Substitutions in a minibinder designed against a DUF4920 domain-containing protein

The target was a DUF4920 domain-containing protein from Bacteroidota, and the sequence used may represent one domain of it. The binder was an 83-residue miniprotein. All structures were predicted, and every effect on binding was inferred from those models rather than measured.

Target sequence: MQINPNQKPIHKVKPLLHKIFYGEKISSDHAFPVEELKSKMGEKDELECKVSGVVDAVCQKKGCWMELKNEKGENLRVTFKDYEFFVPLDCKGKTAIVDGIAKVEVTSIQDLKEYAKDDGQSQEEINAIKEPLEELVFEAKGVILQ

Starting binder sequence: GQKLYIEFESPNGQMVEAELDKNNIMNFEVILTKEQAEEMKEQLKEQLVKAGVVKSVEIDIEKLEDLPGGKVKATYRLKLKLQ

Structure prediction before any mutation:
């Protein structure tokens, strides 16, 4: 690196923190936005991939899950492999890259009705449950926060 | 222990990577001037705290090795207290 000798810095040059890696040290190569995940999944039940997005929520107890904001649908819930690492409780708003496995989780009609009953919903509300719930979730082996 | 790595750019543009060990210690080496080496401790501490990486960090210079051109190779030891 060559410094121009005719310029004095206005302030001292400081170290610049670039990336923080939680869990496995992953690369950002080939990450795609969370909004593309459903399309990339197609009919698959699982997909090994890297996803990028803005952190919209973080578990306030231990940082053991977070959500990435999805402008095209439901936020992506991200959990961490084997609970070997956690993210900071105050990382909402940061850009994350997660590397791991996207999965489709299915909750049966019977289970949904049981949850609704436990939640105190009326018999009419319970009877209105006609379809299972399918959710995309993500288990990350590593996370970059920027 | 928490698995954690950081990547930062030194005052002179050197890219530095450091991994947290099982004792919450990070070590790394940087080539800089003696003045920069002393200033580096507080500057990096401020950035790690601001970024939410740590509650606190103790930073020591464990070794200074003189190099040509008024430079030193400074070996840093960071002891992290995580959130």
């Amino acid at each position: 690196m060559q410094i121009n000798p005719n310029q004095k810095p206005i302030h001292k040059v400081k170290p610049l923190l670039h990336k923080i890696f939680y869990g496995e040290k992953i690369s950002s190569d080939h990450a795609f936005p969370v909004e593309e995940l459903k399309s990339k999944m197609g009919e698959k039940d699982e997909l090994e991939c890297k996803v990028s997005g803005v952190v919209d929520a973080v578990c306030q107890k231990k940082g053991c899950w977070m959500e990435l904001k999805n402008e095209k649908g439901e936020n992506l819930r991200v959990t961490f492999k084997d609970y070997e690492f956690f993210v900071p409780l105050d990382c909402k708003g940061k850009t994350a890259i997660v590397d791991g496995i996207a999965k489709v989780e299915v909750t049966s009609i019977q289970d949904l009705k049981e949850y609704a009953k436990d939640d105190g919903q009326s018999q009419e509300e319970i009877n209105a449950i006609k379809e299972p719930l399918e959710e995309l979730v993500f288990e990350a082996k590593g996370v970059i926060l920027q | 222990g928490q698995k954690l790595y950081i990547e930062f750019e030194s005052p002179n543009g050197q890219m530095v990577e450091a991994e947290l060990d099982k004792n919450n210690i990070m070590n790394f080496e940087v080539i800089l001037t003696k003045e920069q080496a002393e200033e580096m401790k507080e500057q990096l501490k401020e950035q790690l705290v601001k970024a939410g990486v740590v509650k606190s960090v103790e930073i020591d210079i464990e070794k200074l090795e003189d190099l040509p051109g008024g430079k030193v190779k400074a070996t840093y030891r960071l002891k992290l207290k995580l959130q």

The site on the target comprised a loop from V13 to L17, a strand from H18 to Y22 and the following loop through K25, together with a second region including E84, F85, F86 and K94. The binder's first strand paired with the target strand through backbone hydrogen bonds, and its first helix lay against the target loop around P15 and L17. Each round modified the best design so far, termed the incumbent, and was compared with it. Residues not labelled as the target's belong to the binder.

Carrying L44V and A51Y in round 1, the binder was predicted to be weaker than the starting design. In the helix, Y51 packed against target L17 and I20, which alanine had only grazed. However, V44 lost leucine's marginal contact with target P15, and L48 and P11 came away from target L17 and P15, respectively. The added aromatic packing apparently did not offset these losses.

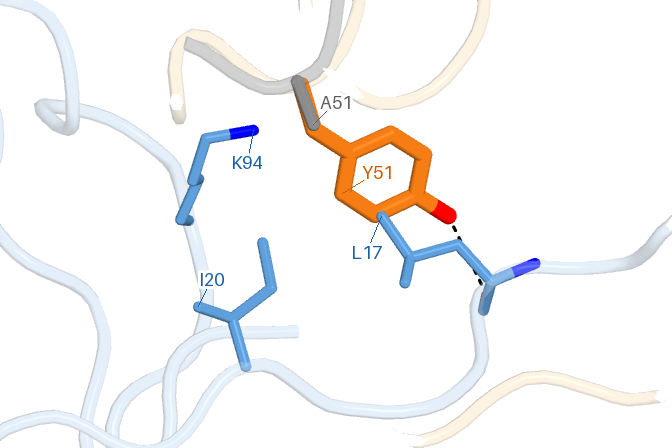
A51Y beside target L17, I20 and K94, with the old side chain in gray, the new one in orange and target residues in blue. Dashes in these pictures mark polar contacts in a single prediction; the text follows the consensus of the predictions, so the two can differ.

Round 2, S10K, gave a far worse binder in the prediction. S10, in the first strand, had lightly touched target P15, whereas lysine made no steady contact, and neighbouring P11 also lost its packing on that proline. A long cationic side chain may have disturbed this end of the strand, although the contacts account poorly for so large an effect.

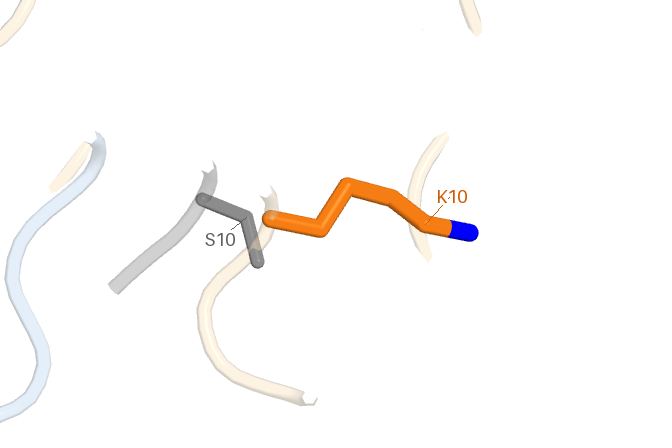
S10K, with no target residue near enough to be drawn.

In round 3, the computed affinity of the Q47E variant came out ahead, and it became the incumbent. The helix glutamine had hydrogen-bonded to the backbone of target P15 and L17 and packed on L17. Glutamate instead bonded to the backbone of target L16 and L17 and packed against all three residues. A carboxylate can accept hydrogen bonds from successive backbone NH groups, which probably suited this loop. Elsewhere, E9 gained a salt bridge to target K14, and I6 and F8 gained packing on target L17 and L16, while P11 and M40 lost contact with target P15.

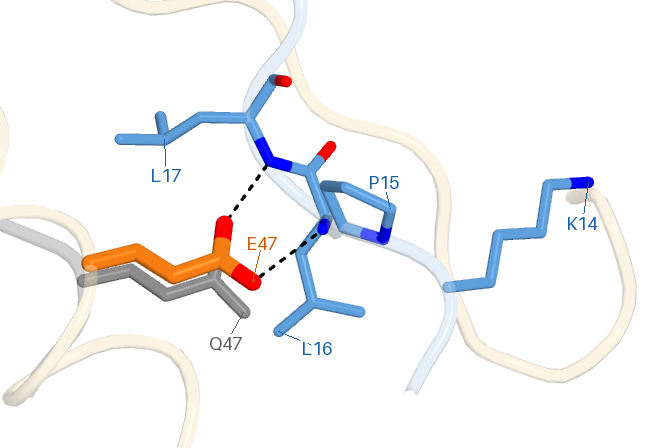
Q47E with target K14, P15, L16 and L17.

With L4G and E7D, the round 4 binder was expected to be far weaker than the incumbent. L4 had packed on target Y22, and E7 had formed backbone hydrogen bonds with target H18 and K19. The variant could not be placed on the target with confidence, so its contacts were unknown. Glycine and aspartate both have low strand propensity and may have undermined the pairing.

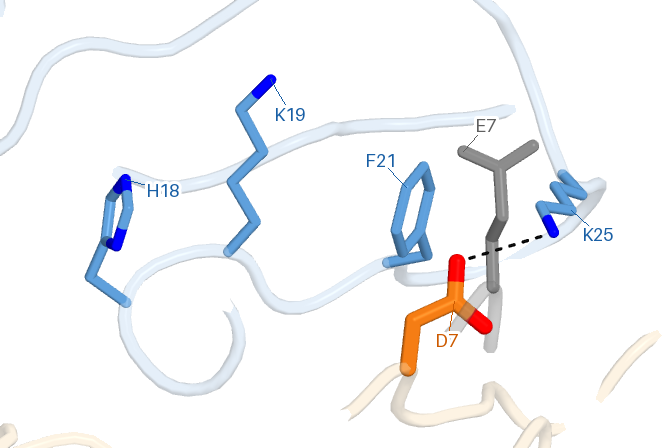
E7D with target H18, K19, F21 and K25.

Round 5, L4Y, yielded a much poorer binder in the model. Tyrosine packed on target Y22 just as leucine had, so the contacts did not explain the decline. Together with the previous round, the result suggested that this strand position preferred a medium-sized aliphatic side chain.

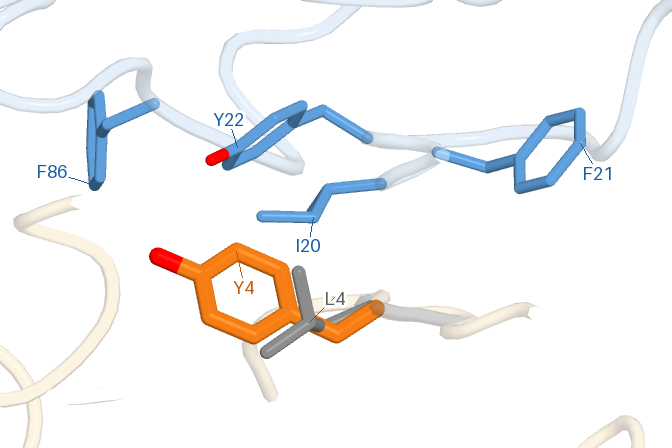
L4Y with target I20, F21, Y22 and F86.

The predicted affinity of the round 6 variant, I6L with E47R, fell behind that of the incumbent. Position 6 shifted its packing from target L17 to I20. R47 only brushed target P15, L16 and L17 and lacked glutamate's backbone hydrogen bonds, as expected of a side chain that donates such bonds rather than accepting them. The E9 salt bridge to target K14 also disappeared, although M40 and Q43 gained packing on the loop. Arginine was the likelier cause, but it was not tested alone.

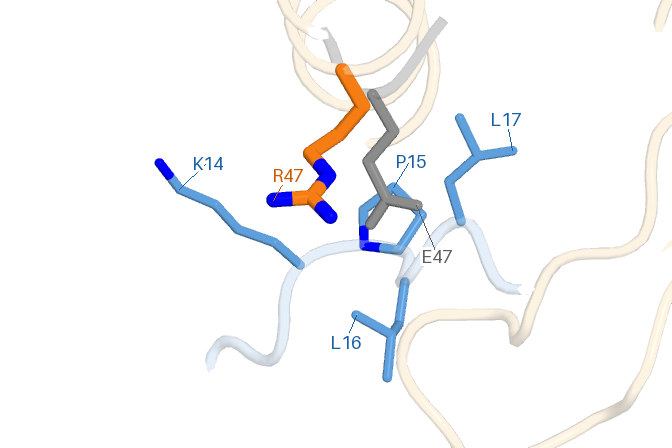
E47R with target K14, P15, L16 and L17.

Carrying M15Q and A51V in round 7, the binder was probably no different from the incumbent, which was retained. In the second strand, glutamine largely gave up methionine's packing on target H18. V51 packed on target I20 more fully than alanine had, but V53 lost its contact with the same residue. These and other gains and losses may have cancelled.

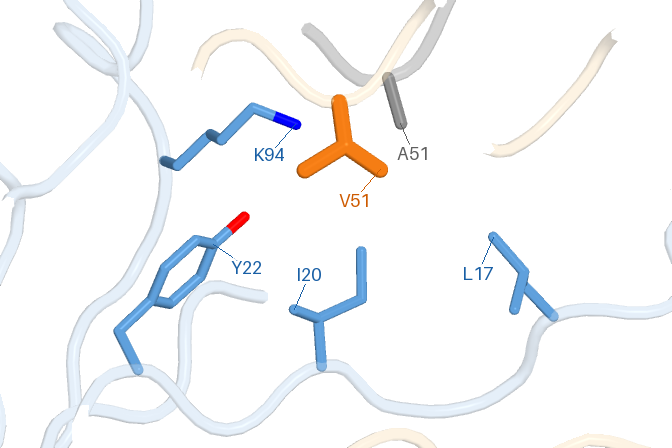
A51V with target L17, I20, Y22 and K94.

Round 8, S10A with L48M, brought essentially no change in modelled binding. Neither serine nor alanine at position 10 contacted the target steadily, so a small residue seemed acceptable there. M48 had only slight contact with target L17, where leucine had packed, while P11 gained packing on target L16. Neither substitution was kept.

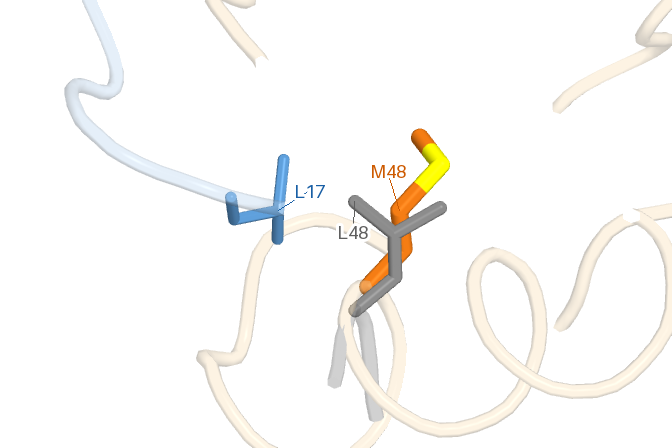
L48M with target L17.

In round 9, the predicted affinity of the variant bearing Y5F and A51E exceeded the incumbent's, and both substitutions were carried forward. F5 preserved tyrosine's backbone hydrogen bond with target F21 and its packing on target F21 and K25, suggesting that the hydroxyl was dispensable. E51 formed a salt bridge with target K94, which alanine had scarcely touched. This charge pair was a plausible source of the gain, though the two substitutions were not separated.

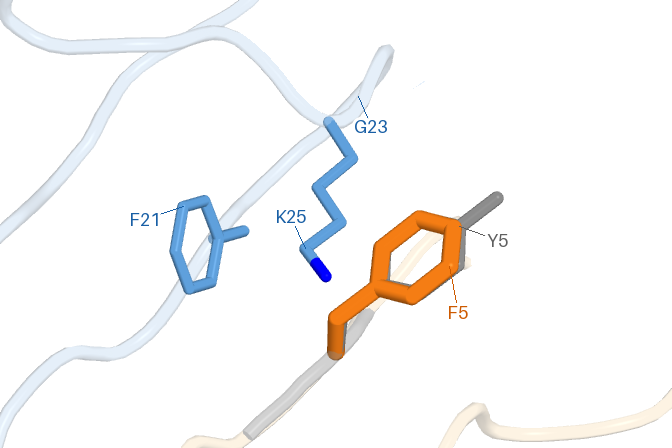
Y5F with target F21, G23 and K25.

With E17D and L82F, the round 10 binder was predicted to be stronger, and it became the incumbent. D17, in the second strand, maintained the salt bridge to target K25 with a shorter side chain. Near the C terminus, F82 packed on target F86, where leucine had made no steady contact, while Q43 lost its packing on target V13. The new aromatic pairing may have helped, but its contribution could not be distinguished from that of D17.

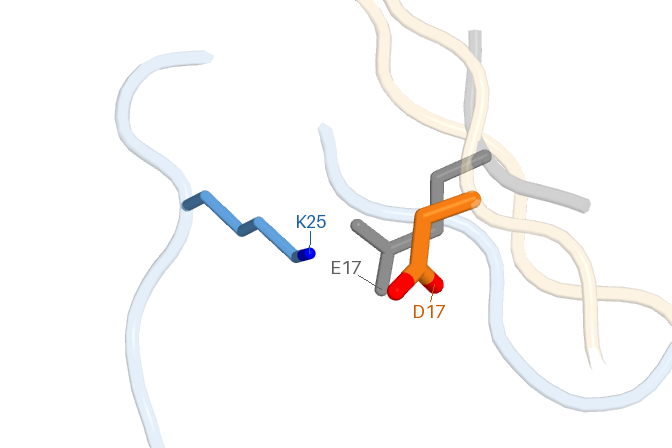
E17D with target K25.

Round 11, I6L alone, left computed binding about unchanged and was not kept. Isoleucine had packed on target I20, and leucine reached both I20 and L17. Adjacent E7 exchanged packing on target K19 for contacts with target F21 and K25. Either aliphatic isomer appeared to fit, which supported the inference that arginine caused the decline in round 6.

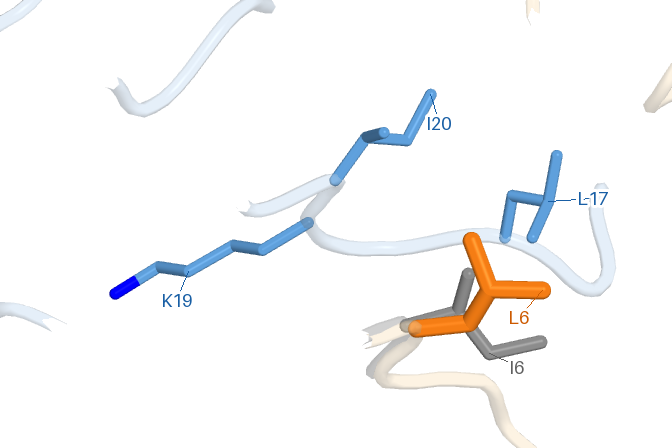
I6L with target L17, K19 and I20.

The modelled affinity of the round 12 variant, I6L with F8M, came out even with the incumbent's. L6 again reached target L17 and I20, and M8 retained phenylalanine's packing on target L16 and L17, presumably because a flexible nonpolar chain could cover the same leucines. The salt bridge to target K25 passed from D17 to E7.

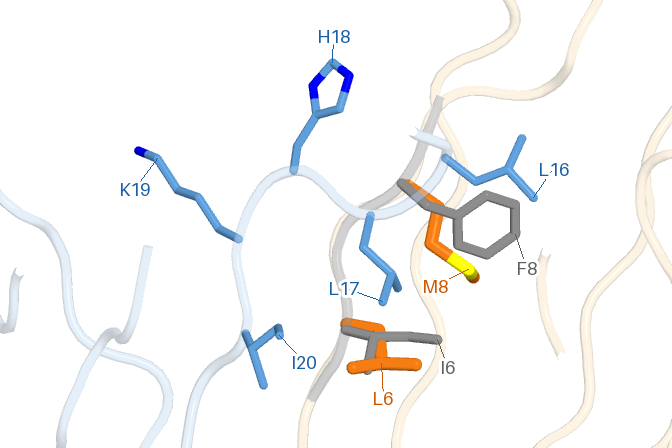
F8M and I6L with target L16, L17, H18, K19 and I20.

Carrying F8M and E62V in round 13, the binder was expected to be about as strong as the incumbent. Here M8 only skimmed target L16, L17 and H18, while P11 gained and M40 lost packing on target L16. Position 62, in the fourth strand, made no steady target contact as either residue.

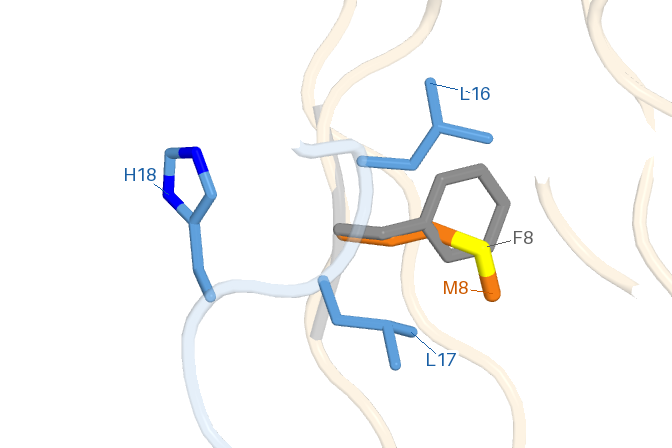
F8M with target L16, L17 and H18.

Round 14, V54A, made no appreciable difference to predicted binding. Neither side chain at this loop position engaged the target steadily, so shortening it removed nothing from the interface.

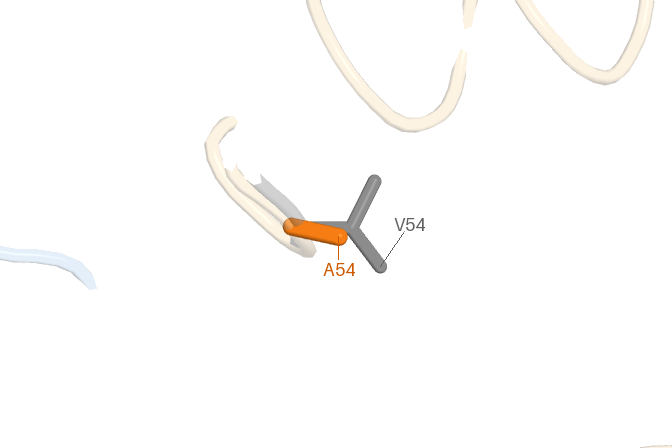
V54A, with no target residue within drawing distance.

In round 15, the computed affinity of the variant with E62V and K73R was level with the incumbent's. These positions, in the fourth and fifth strands, lacked steady target contacts before and after substitution, which probably explained the tolerance.

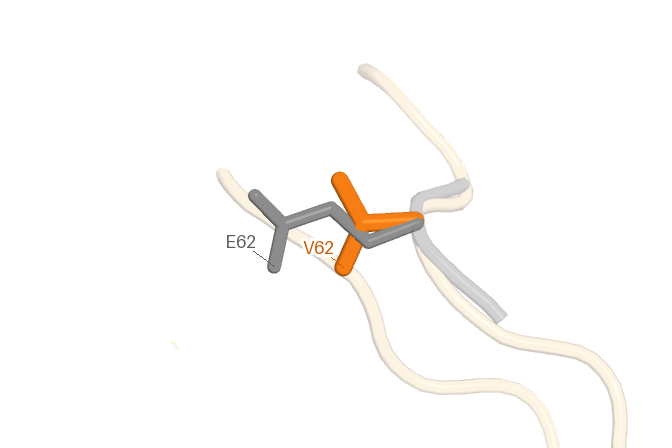
E62V, with no target residue close enough to be shown.

With E35Q and L44W, the round 16 binder was predicted to be weaker than the incumbent. Position 35 in the helix remained out of steady contact. L44 had by now come to pack on both target L16 and L17, whereas tryptophan packed only on L16. The large, flat indole may have fitted this pair of leucines less well.

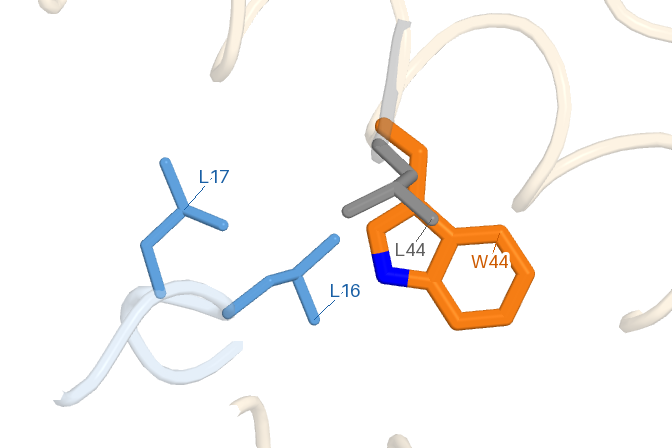
L44W with target L16 and L17.

Round 17, L44Q with E46K, produced a worse binder in the model. Q44 retained packing on target L16 and hydrogen-bonded to target H18, but lost target L17, and E7 lost its backbone hydrogen bond with target H18. Position 46 made no steady contact in either form. A polar amide was probably a poor match for the nonpolar loop, although the charge reversal at 46 could also have contributed.

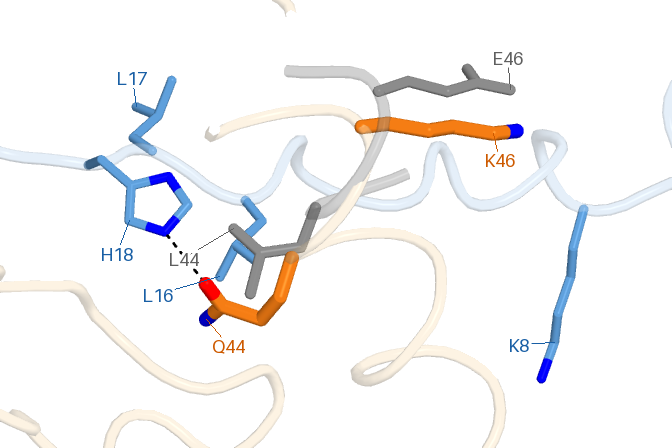
L44Q and E46K with target K8, L16, L17 and H18.

The predicted affinity of the round 18 variant, F8M with K34R, roughly matched the incumbent's. M8 kept packing on target L17 but not L16, which also lost M40 and L44 and gained P11. Helix position 34 had no steady contact as either basic residue. Methionine at position 8 again appeared tolerated without offering an advantage.

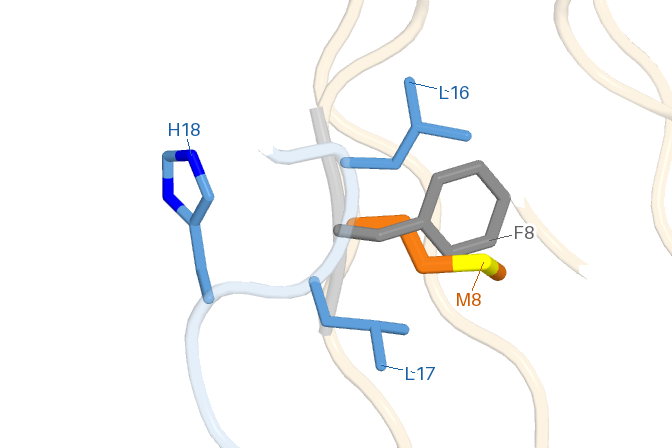
F8M with target L16, L17 and H18.

Carrying E51R and F82P in round 19, the binder was expected to be weaker than the incumbent. R51 packed on target L17 and hydrogen-bonded to its backbone, but replaced the salt bridge to target K94 with a close approach of like charges. P82 lost the packing on target F86. Either loss could have accounted for the result.

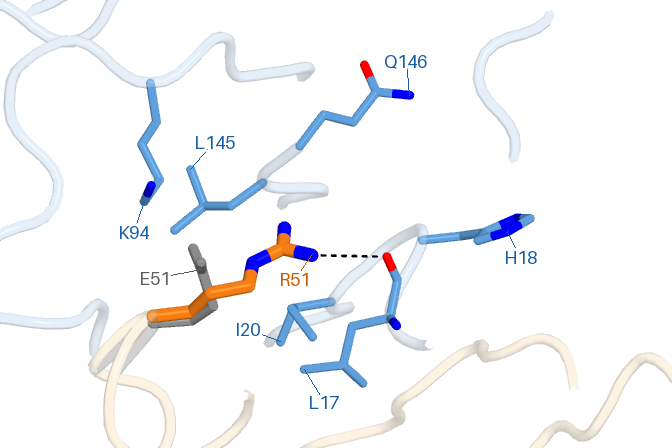
E51R with target L17, H18, I20, K94, L145 and Q146.

The best design was the round 10 variant, which carried Y5F, E17D, Q47E, A51E and L82F. Its interface was modelled with confidence, and it was predicted to bind far better than the starting design.

Final binder sequence: GQKLFIEFESPNGQMVDAELDKNNIMNFEVILTKEQAEEMKEQLKEELVKEGVVKSVEIDIEKLEDLPGGKVKATYRLKLKFQ

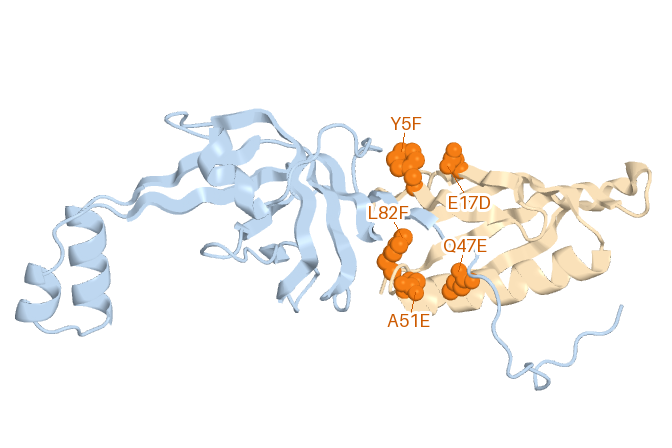
The final complex, with the target in pale blue, the binder in pale orange and side chains that differ from the start as orange spheres.

Overall, the predictions favored a binder whose first strand paired with the target backbone through K3, F5, E7 and E9, with leucine at position 4 against target Y22 and an aromatic ring at 5 against target F21. Target L16, L17 and I20 were best met by nonpolar side chains: isoleucine or leucine at 6, phenylalanine or methionine at 8, leucine at 44, and leucine or methionine at 48. Glutamate at 47, bonding to the target loop backbone, was the only improvement isolated to one substitution. The favored design also set E9, D17 and E51 against target K14, K25 and K94, respectively, K3 against target E84, and F82 against target F86. The predictions argued against tyrosine at 4 and lysine at 10. Less directly, because these came in paired substitutions, they disfavored glycine at 4 with aspartate at 7, arginine at 47 or 51, proline at 82, and smaller, bulkier or polar replacements for L44.